A patch of exposed nonpolar side chains bordered by charged ones poses a double problem: a binder must cover the greasy surface without stripping water from polar groups that are then left unpaired. Here the patch belonged to a DNA-binding response regulator from Paraburkholderia, and the binder was a helical miniprotein of 68 residues. All structures and binding outcomes below were computed, not measured.

Target sequence: MKIKVVLADQHPVVIVGLSYFLSNINTIDVIGEAGSPDEIPRLVSGGGCDVLVTGLLSSGGIKGGGLRLIEDIRRQFPDLKIVVFTMIRNHAITKQLLKLGVRSVINKSDQIDHLIIAIHTVYAGAVYFPAAGDAMSNAAGRISVAGSKSQELSQREMEVIRLIASGMSITEIAEYKHRAVQTVSAQKIKAMKKLGVSSEAELYQYAFESGMLHPTISEM

Starting binder: MSLAEELEGMTFREKLEALVERIRRHRGARSAARAAFSVGEMIEKGEISEEEALDKLRRLAERLDAAD

Predicted structure:
């Protein structure tokens, strides 16, 4: 079964680029394209769309139509998974998108493979943020899951959790990151405490459910 | 037949699709997407128009055709 995706961007060249890239991915089916905000509800209604990949359309700012668009879509289609694909590298905007329930923000200048990972991860019900953002660390640490008390993970703690979730041992992580084994172990323990998990099995389950890694793509 | 002649009579969207596909055939989908996103960024910054972006993609495709 393919993930059904709608693409939205105000620039036709971006839509064409996305469509050509994604149409070669066997697990993704691009079922619609929108050049303007008013086209989106029609394309995502009826339960046929799993993931919306969208720019912030026409206004592109915190107080522009882009954030309002996301808010309206979230209100109208609360089960729709949203990935924002944007040129904006603004922490305040990213933080607002996360508060609105966006599960991933991918920068257009990043490796395009992050978009594939994002689509699969948010389809699975989790969040995905490339490793290079303070906003991603804050979001992961501040999102509460049904009765869970998630605390803010540091960037280094998040890094360790991702590597553990991808199947690396503490020793392998220590070698890979050029850190002492004791340091990596302490970071793991601290992260587990902040996440409210008490075993590695719970950690793997949390990472999978939260979308920190998708096993098929994490080895890129 | 030249690339310009192949595009004659196409809509703007059809020209974009043809050019992105031509770049894809030379360098793969990642490179084609990157080229599209690069000119899209230039449009958003106000550095070029949409027609100038089309021309940049066409010149790239022509260079790739010539190199093969």
């Amino acid at each position: 079964m393919k993930i059904k995706v709608v693409l939205a961007d105000q620039h036709p060249v971006v839509i064409v680029g996305l469509s050509y890239f994604l149409s070669n991915i066997n697990t993704i089916d691009v079922i619609g394209e929108a050049g303007s905000p008013d086209e989106i509800p029609r394309l995502v209604s009826g339960g046929g769309c799993d993931v919306l990949v969208t720019g912030l359309l026409s206004s592109g700012g915190i107080k522009g139509g882009g954030l309002r668009l996301i808010e309206d879509i979230r209100r109208q289609f609360p089960d729709l998974k949203i990935v924002v694909f944007t040129m904006i590298r603004n922490h305040a905007i990213t933080k607002q998108l996360l508060k609105l329930g966006v599960r991933s923000v991918i920068n257009k200048s990043d490796q395009i493979d992050h978009l594939i990972i994002a689509i699969h991860t948010v389809y699975a019900g989790a969040v995905y943020f490339p490793a290079a953002g303070d906003a991603m660390s804050n979001a992961a640490g501040r999102i509460s899951v049904a009765g869970s008390k998630s605390q803010e993970l540091s960037q280094r703690e998040m890094e360790v959790i991702r590597l553990i979730a991808s199947g690396m041992s503490i020793t392998e992580i220590a070698e890979y990151k050029h850190r002492a084994v004791q340091t990596v172990s302490a970071q793991k323990i601290k992260a587990m405490k902040k996440l409210g998990v008490s075993s590695e099995a719970e950690l793997y389950q949390y990472a999978f459910e939260s979308g920190m890694l998708h096993p098929t793509i994490s080895e890129m | 037949m030249s690339l310009a002649e192949e595009l004659e009579g196409m809509t703007f969207r059809e020209k974009l699709e043809a050019l992105v596909e031509r770049i894809r055939r030379h360098r793969g989908a990642r490179s084609a997407a990157r080229a599209a996103f690069s000119v899209g960024e230039m449009i958003e910054k106000g550095e070029i128009s949409e027609e100038e972006a089309l021309d940049k993609l066409r010149r790239l495709a022509e260079r790739l055709d010539a190199a093969d």

The binder's second helix lay against target Pro12, Val13, Val16 and Tyr20, while its third ran from target Phe21 across Val14 to Met87. Each variant was made from, and compared with, the working design, meaning the best so far.

## Variant 1: Ala36Pro and Phe37Trp

Ala36Pro with Phe37Trp gave a far poorer predicted binder, with no reliable pose. In the third helix, Ala36 had touched target Val13, and Phe37 had sat among target Val14, Gly17, Leu18, Phe85 and Ile112. Proline may have disrupted the helix, or tryptophan overfilled the pocket.

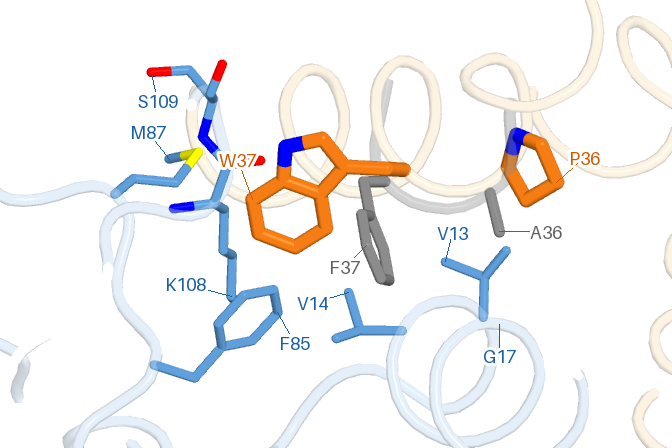
Ala36Pro and Phe37Trp on the earlier pose near target Val13, Val14 and Phe85, with old side chains gray, new ones orange and target residues blue. Here and below, any dashes link polar atoms that lie close in one sampled model; only those that persist from model to model count as bonds in the text.

## Variant 2: Glu17Met and Ala29Trp

Glu17Met with Ala29Trp was predicted to be very damaging, and the binder could not be placed with confidence. Glu17 had lain against target Val16 and Tyr20, and Ala29 against target Phe21. An indole may have been too bulky there, though neither edit was tested alone.

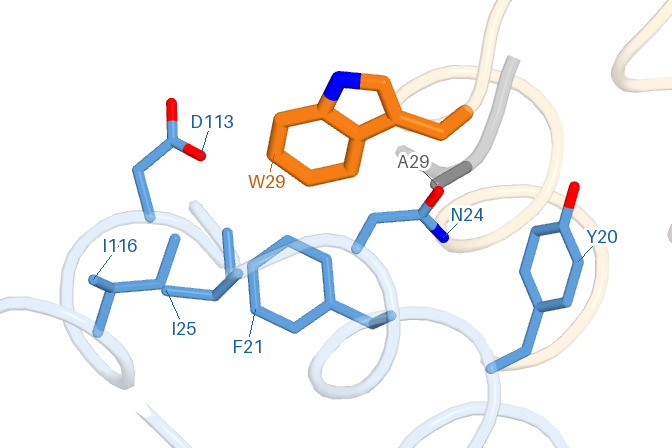
Ala29Trp near target Tyr20, Phe21 and Asn24.

## Variant 3: Leu16Lys and Glu21Asn

With Leu16Lys and Glu21Asn, the modelled interface deteriorated sharply and its geometry became uncertain. On the second helix, Leu16 had covered target Pro12 and Val13, and Glu21 had touched target Tyr20. Putting a charge against nonpolar surface was a plausible cost.

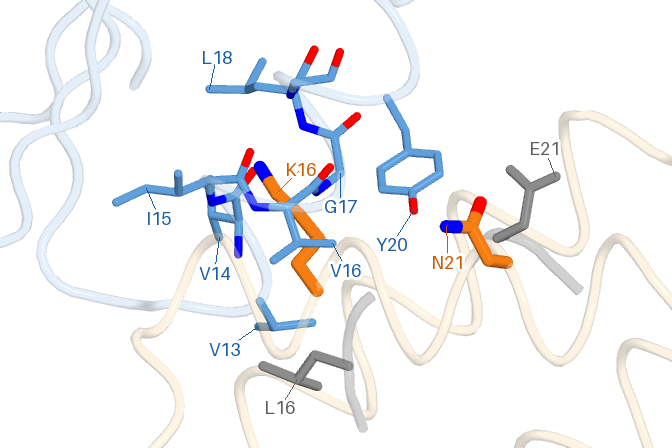
Leu16Lys and Glu21Asn on the earlier pose, near target Val13 and Tyr20.

## Variant 4: Glu17Tyr and Glu50Gly

Glu17Tyr with Glu50Gly was inferior by the score. The tyrosine still touched target Val16 and Tyr20, but traded a backbone hydrogen bond to Tyr20 for a bond to target Glu33. Glycine gave up faint contacts with target His11 and Pro12, and may have loosened the binder's fourth helix.

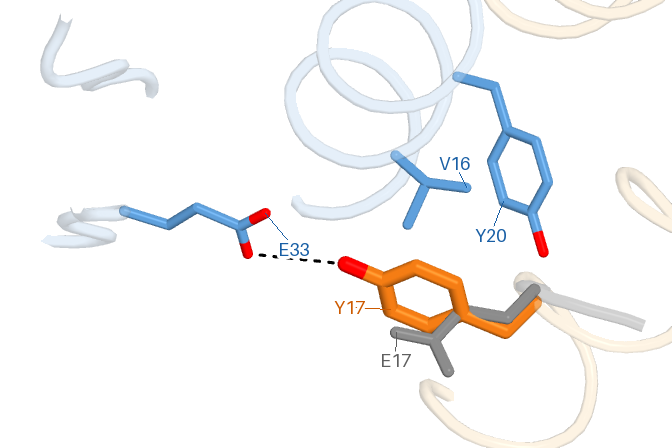
Glu17Tyr with target Val16, Tyr20 and Glu33.

## Variant 5: Glu44Gln

Glu44Gln, in the third helix, was expected to hurt. Glutamine kept the contact with target Met87 and added target His11, so lost packing did not explain the result. Since the two side chains are similar in size, the negative charge may have mattered.

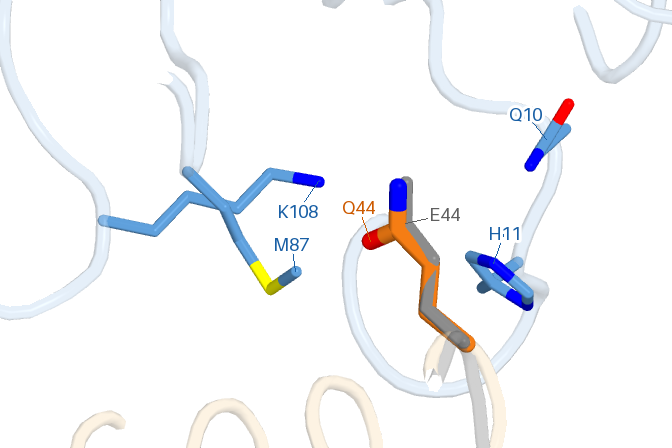
Glu44Gln near target His11, Met87 and Lys108, with the old binder laid onto the new pose.

## Variant 6: Val20Leu and Gly40Leu

Val20Leu and Gly40Leu made a much poorer predicted binder. Where glycine had only grazed the surface, Leu40 met target His11, Val14 and Lys108, but Leu20 lost target Val16. Other contacts formed, while binder Leu16, Phe37 and Val39 each lost one, suggesting that added bulk had shifted the helices.

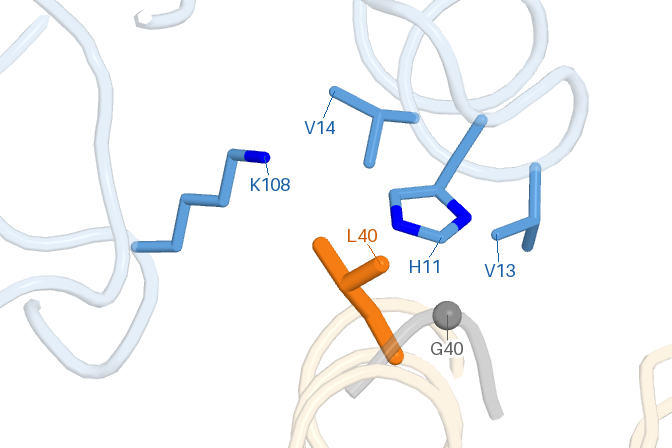
Gly40Leu among target His11, Val13, Val14 and Lys108.

## Variant 7: Phe37Tyr

Phe37Tyr alone was predicted to be highly damaging, leaving no trustworthy pose. The only addition was a hydroxyl. The pocket lined by target Val14, Leu18, Phe85 and Ile112 probably offered it neither room nor a hydrogen-bond partner.

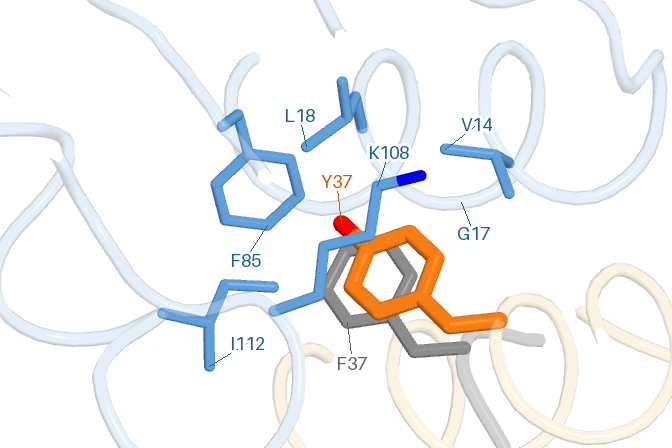
Phe37Tyr with target Val14, Leu18, Phe85 and Ile112.

## Variant 8: Arg34Asn and Glu44Lys

The modelled interface deteriorated with Arg34Asn and Glu44Lys. Arginine had hydrogen-bonded to the backbone of target Asp110, whereas the shorter asparagine merely brushed target Ile112. Lys44 touched target His11 and Met87, but its charge may have been unwelcome near target Lys108.

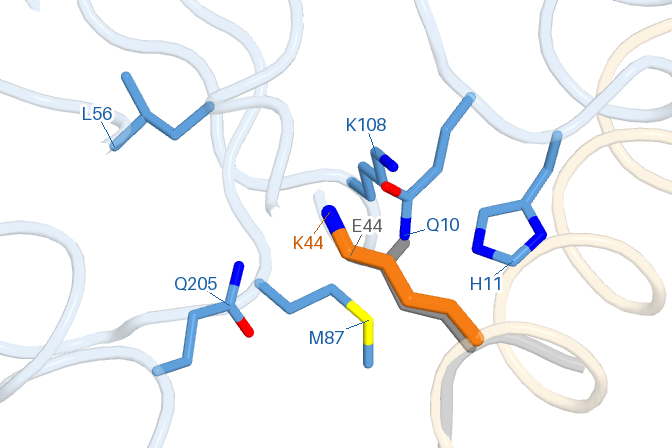
Glu44Lys near target His11, Met87 and Lys108, with the old binder laid onto the new pose.

## Variant 9: Arg30Tyr and Ser31Ala

Arg30Tyr with Ser31Ala improved the modelled interface greatly, and both entered the working design. Tyr30, early in the third helix, kept target Phe21 and Ile112 as neighbors and replaced a salt bridge to target Asp113 with packing. Farther along, binder Glu41 gained a hydrogen bond to target Ser109, and binder Lys45 reached target Met87.

An aromatic ring may have covered this nonpolar surface better than flexible arginine. Position 31 made no lasting contact before or after, but alanine favors helices and could have shared the credit.

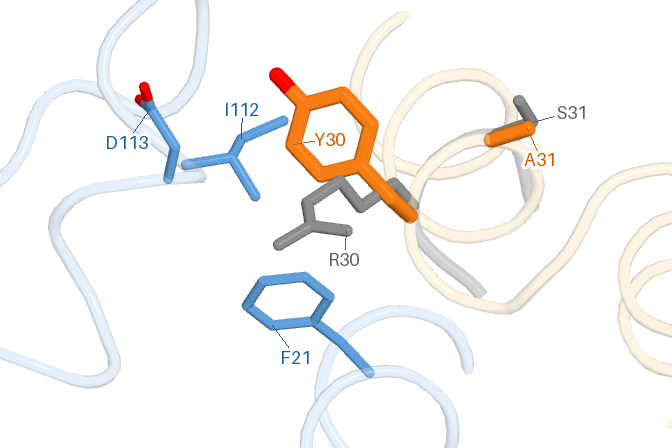
Arg30Tyr and Ser31Ala with target Phe21, Ile112 and Asp113.

## Variant 10: Phe12Pro and Glu44Arg

Phe12Pro with Glu44Arg was far inferior by the score and yielded no dependable pose. In the working design, Glu44 now formed a salt bridge with target Lys108, which arginine could not replace. Phe12 had no stable target contact, but proline might have disturbed the second helix.

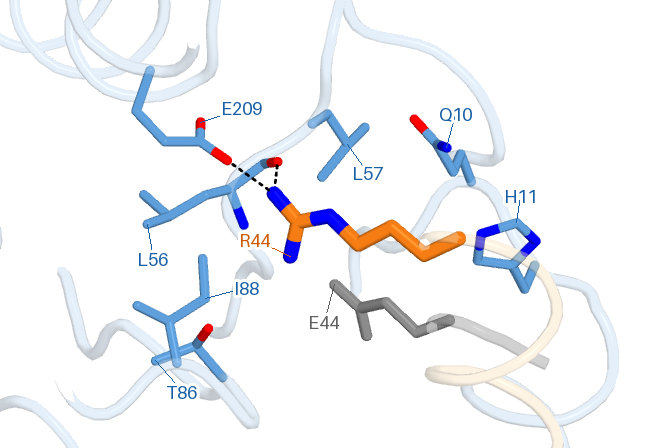
Glu44Arg near target Gln10, His11 and Leu56.

## Variant 11: Ala33Gln and Glu44Asp

Ala33Gln and Glu44Asp were together expected to hurt badly, and the binder's placement was uncertain. Ala33 had rested on target Phe21, perhaps with no space for glutamine. Aspartate kept the charge of Glu44 but may have fallen short of target Lys108.

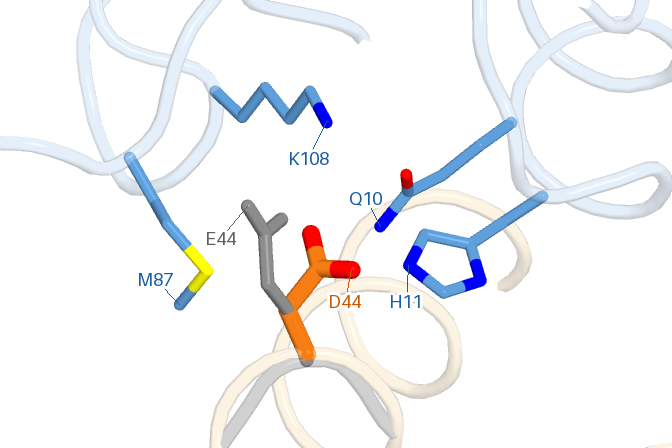
Glu44Asp on the earlier pose, near target His11, Met87 and Lys108.

## Variant 12: Phe37Leu and Val39Ala

Phe37Leu with Val39Ala gave a better predicted binder, which became the working design. Leucine retained target Val14, Leu18, Phe85 and Ile112, though not Gly17, while Ala39 drew back from target Val13. Binder Glu21 gained a hydrogen bond to target Tyr20, and binder Glu41 lost its bond to target Ser109. The pocket apparently did not require an aromatic ring, although either edit could have supplied the gain.

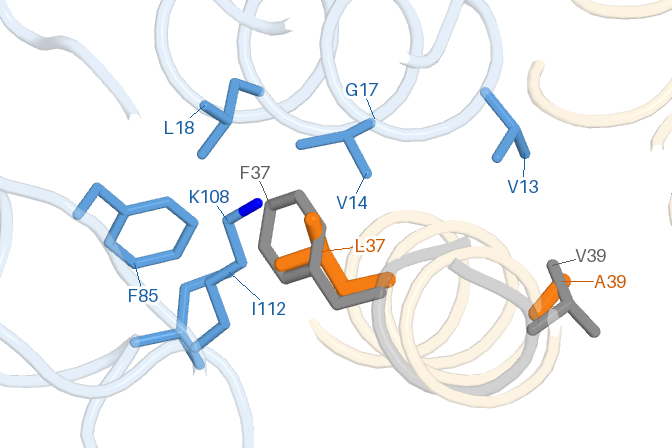
Phe37Leu and Val39Ala with target Val13, Val14, Leu18 and Ile112.

## Variant 13: Leu16Glu and Lys45Met

Leu16Glu with Lys45Met was predicted to be severely damaging. Methionine touched target Met87 as lysine had. Glu16 hydrogen-bonded to the backbone of target Val13 but lost target Pro12, and that bond probably did not repay the cost of dehydrating a carboxylate.

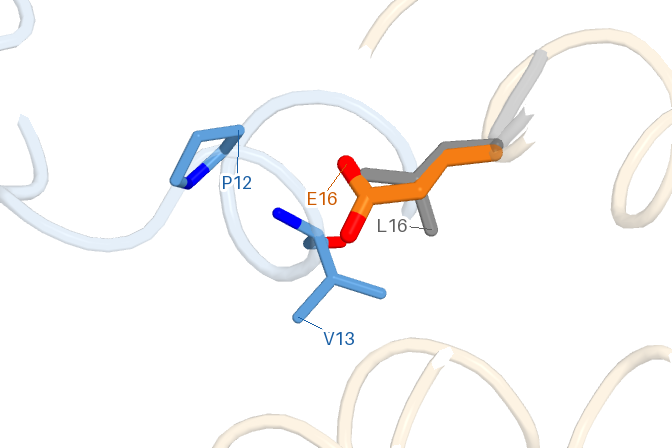
Leu16Glu beside target Pro12 and Val13, with the old binder laid onto the new pose.

## Variant 14: Ala33Asp and Glu44Arg

With Ala33Asp and Glu44Arg, the modelled interface deteriorated greatly, and no convincing pose emerged. One edit put a charge where alanine had met target Phe21, and the other reversed the charge paired with target Lys108. Either could have been responsible.

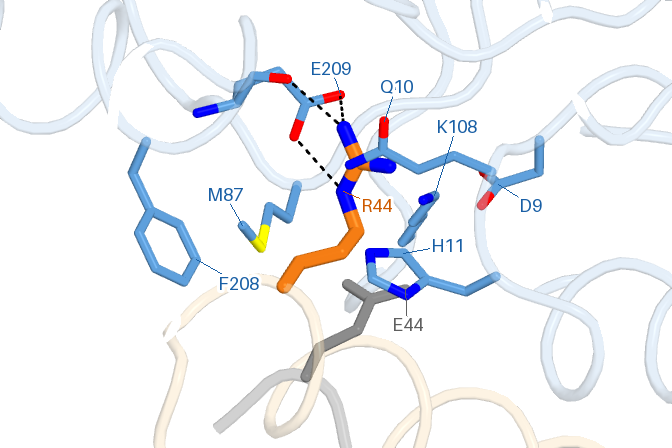
Glu44Arg near target Asp9, His11, Met87 and Lys108.

## Variant 15: Arg34Phe and Gly40Tyr

Arg34Phe with Gly40Tyr produced a far poorer predicted binder whose position was unresolved. Phenylalanine could not reproduce arginine's hydrogen bond, by then to the backbone of target Ser109. Gly40 had skimmed target Val13 and Val14, so tyrosine, like leucine earlier, may have crowded them.

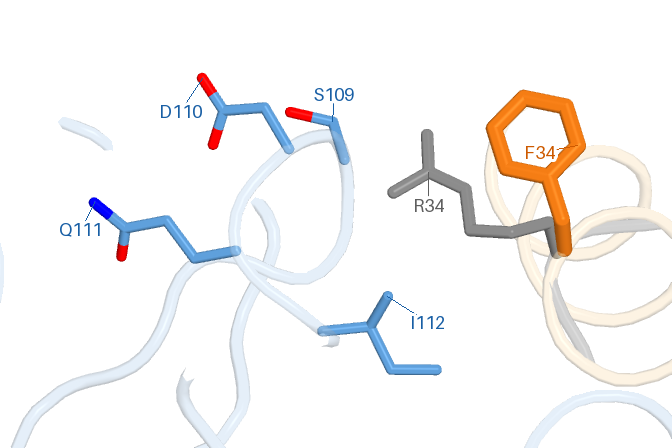
Arg34Phe on the earlier pose, near target Ser109, Asp110 and Ile112.

## Variant 16: Ala29Gln

Ala29Gln was predicted to be advantageous and joined the working design. Alanine by then only grazed target Asn24. Glutamine lay against target Tyr20 and Asn24, hydrogen-bonded to target Ser23 and the Tyr20 backbone, and used its own backbone to bond with target Glu172. Binder Glu21 lost its packing against target Tyr20. The gain belonged to this single edit, probably because a slender amide could reach polar partners beyond a methyl group's range.

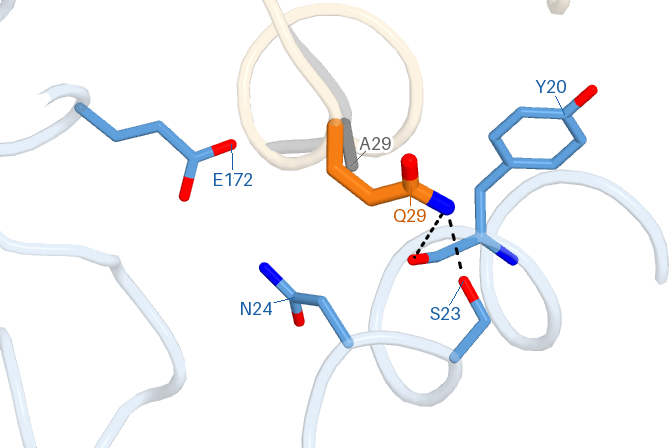
Ala29Gln with target Tyr20, Ser23, Asn24 and Glu172, with the old binder laid onto the new pose.

## Variant 17: Leu37Tyr and Glu44Arg

Leu37Tyr with Glu44Arg was far inferior by the score. Tyrosine stayed in the pocket but lost target Gly17. Arginine swapped the salt bridge with target Lys108 for one with target Asp9, and binder Glu50 lost a hydrogen bond to target His11. Given Phe37Tyr, the hydroxyl was a likely contributor.

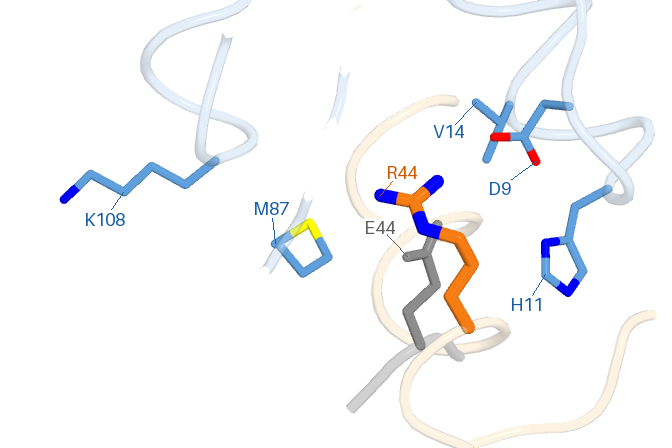
Glu44Arg with target Asp9, His11, Met87 and Lys108.

## What the predictions favored

The best design combined Ala29Gln, Arg30Tyr, Ser31Ala, Phe37Leu and Val39Ala. It was a far better predicted binder than the start, with a confidently modelled interface.

Final binder: MSLAEELEGMTFREKLEALVERIRRHRGQYAAARAALSAGEMIEKGEISEEEALDKLRRLAERLDAAD

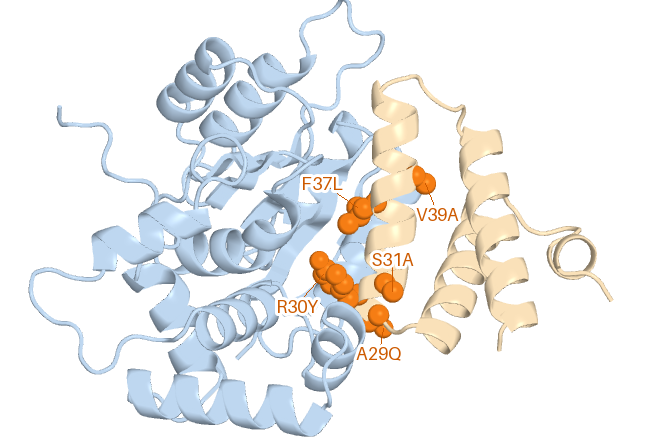
The final complex, with the target pale blue, the binder pale orange and side chains that differ from the start as orange spheres.

The predictions favored a compact nonpolar center: binder Leu16 on target Pro12 and Val13, binder Val20 on target Val16 and Tyr20, binder Ala33 on target Phe21, and binder Leu37 between target Val14, Leu18 and Ile112. At the rim they favored longer side chains with polar tips: binder Gln29 bonding to target Ser23, binder Tyr30 covering target Phe21 while bonding to target Asp113, and binder Glu44 pairing with target Lys108, despite nearby target Asp9.

Single edits argued against tyrosine at binder position 37 and against neutralizing Glu44. Less certainly, because the edits came in pairs, the predictions disfavored charge at binder positions 16 and 33, bulk at 33 and 40, tryptophan at 29 and 37, loss of Arg34, and proline within the contacting helices.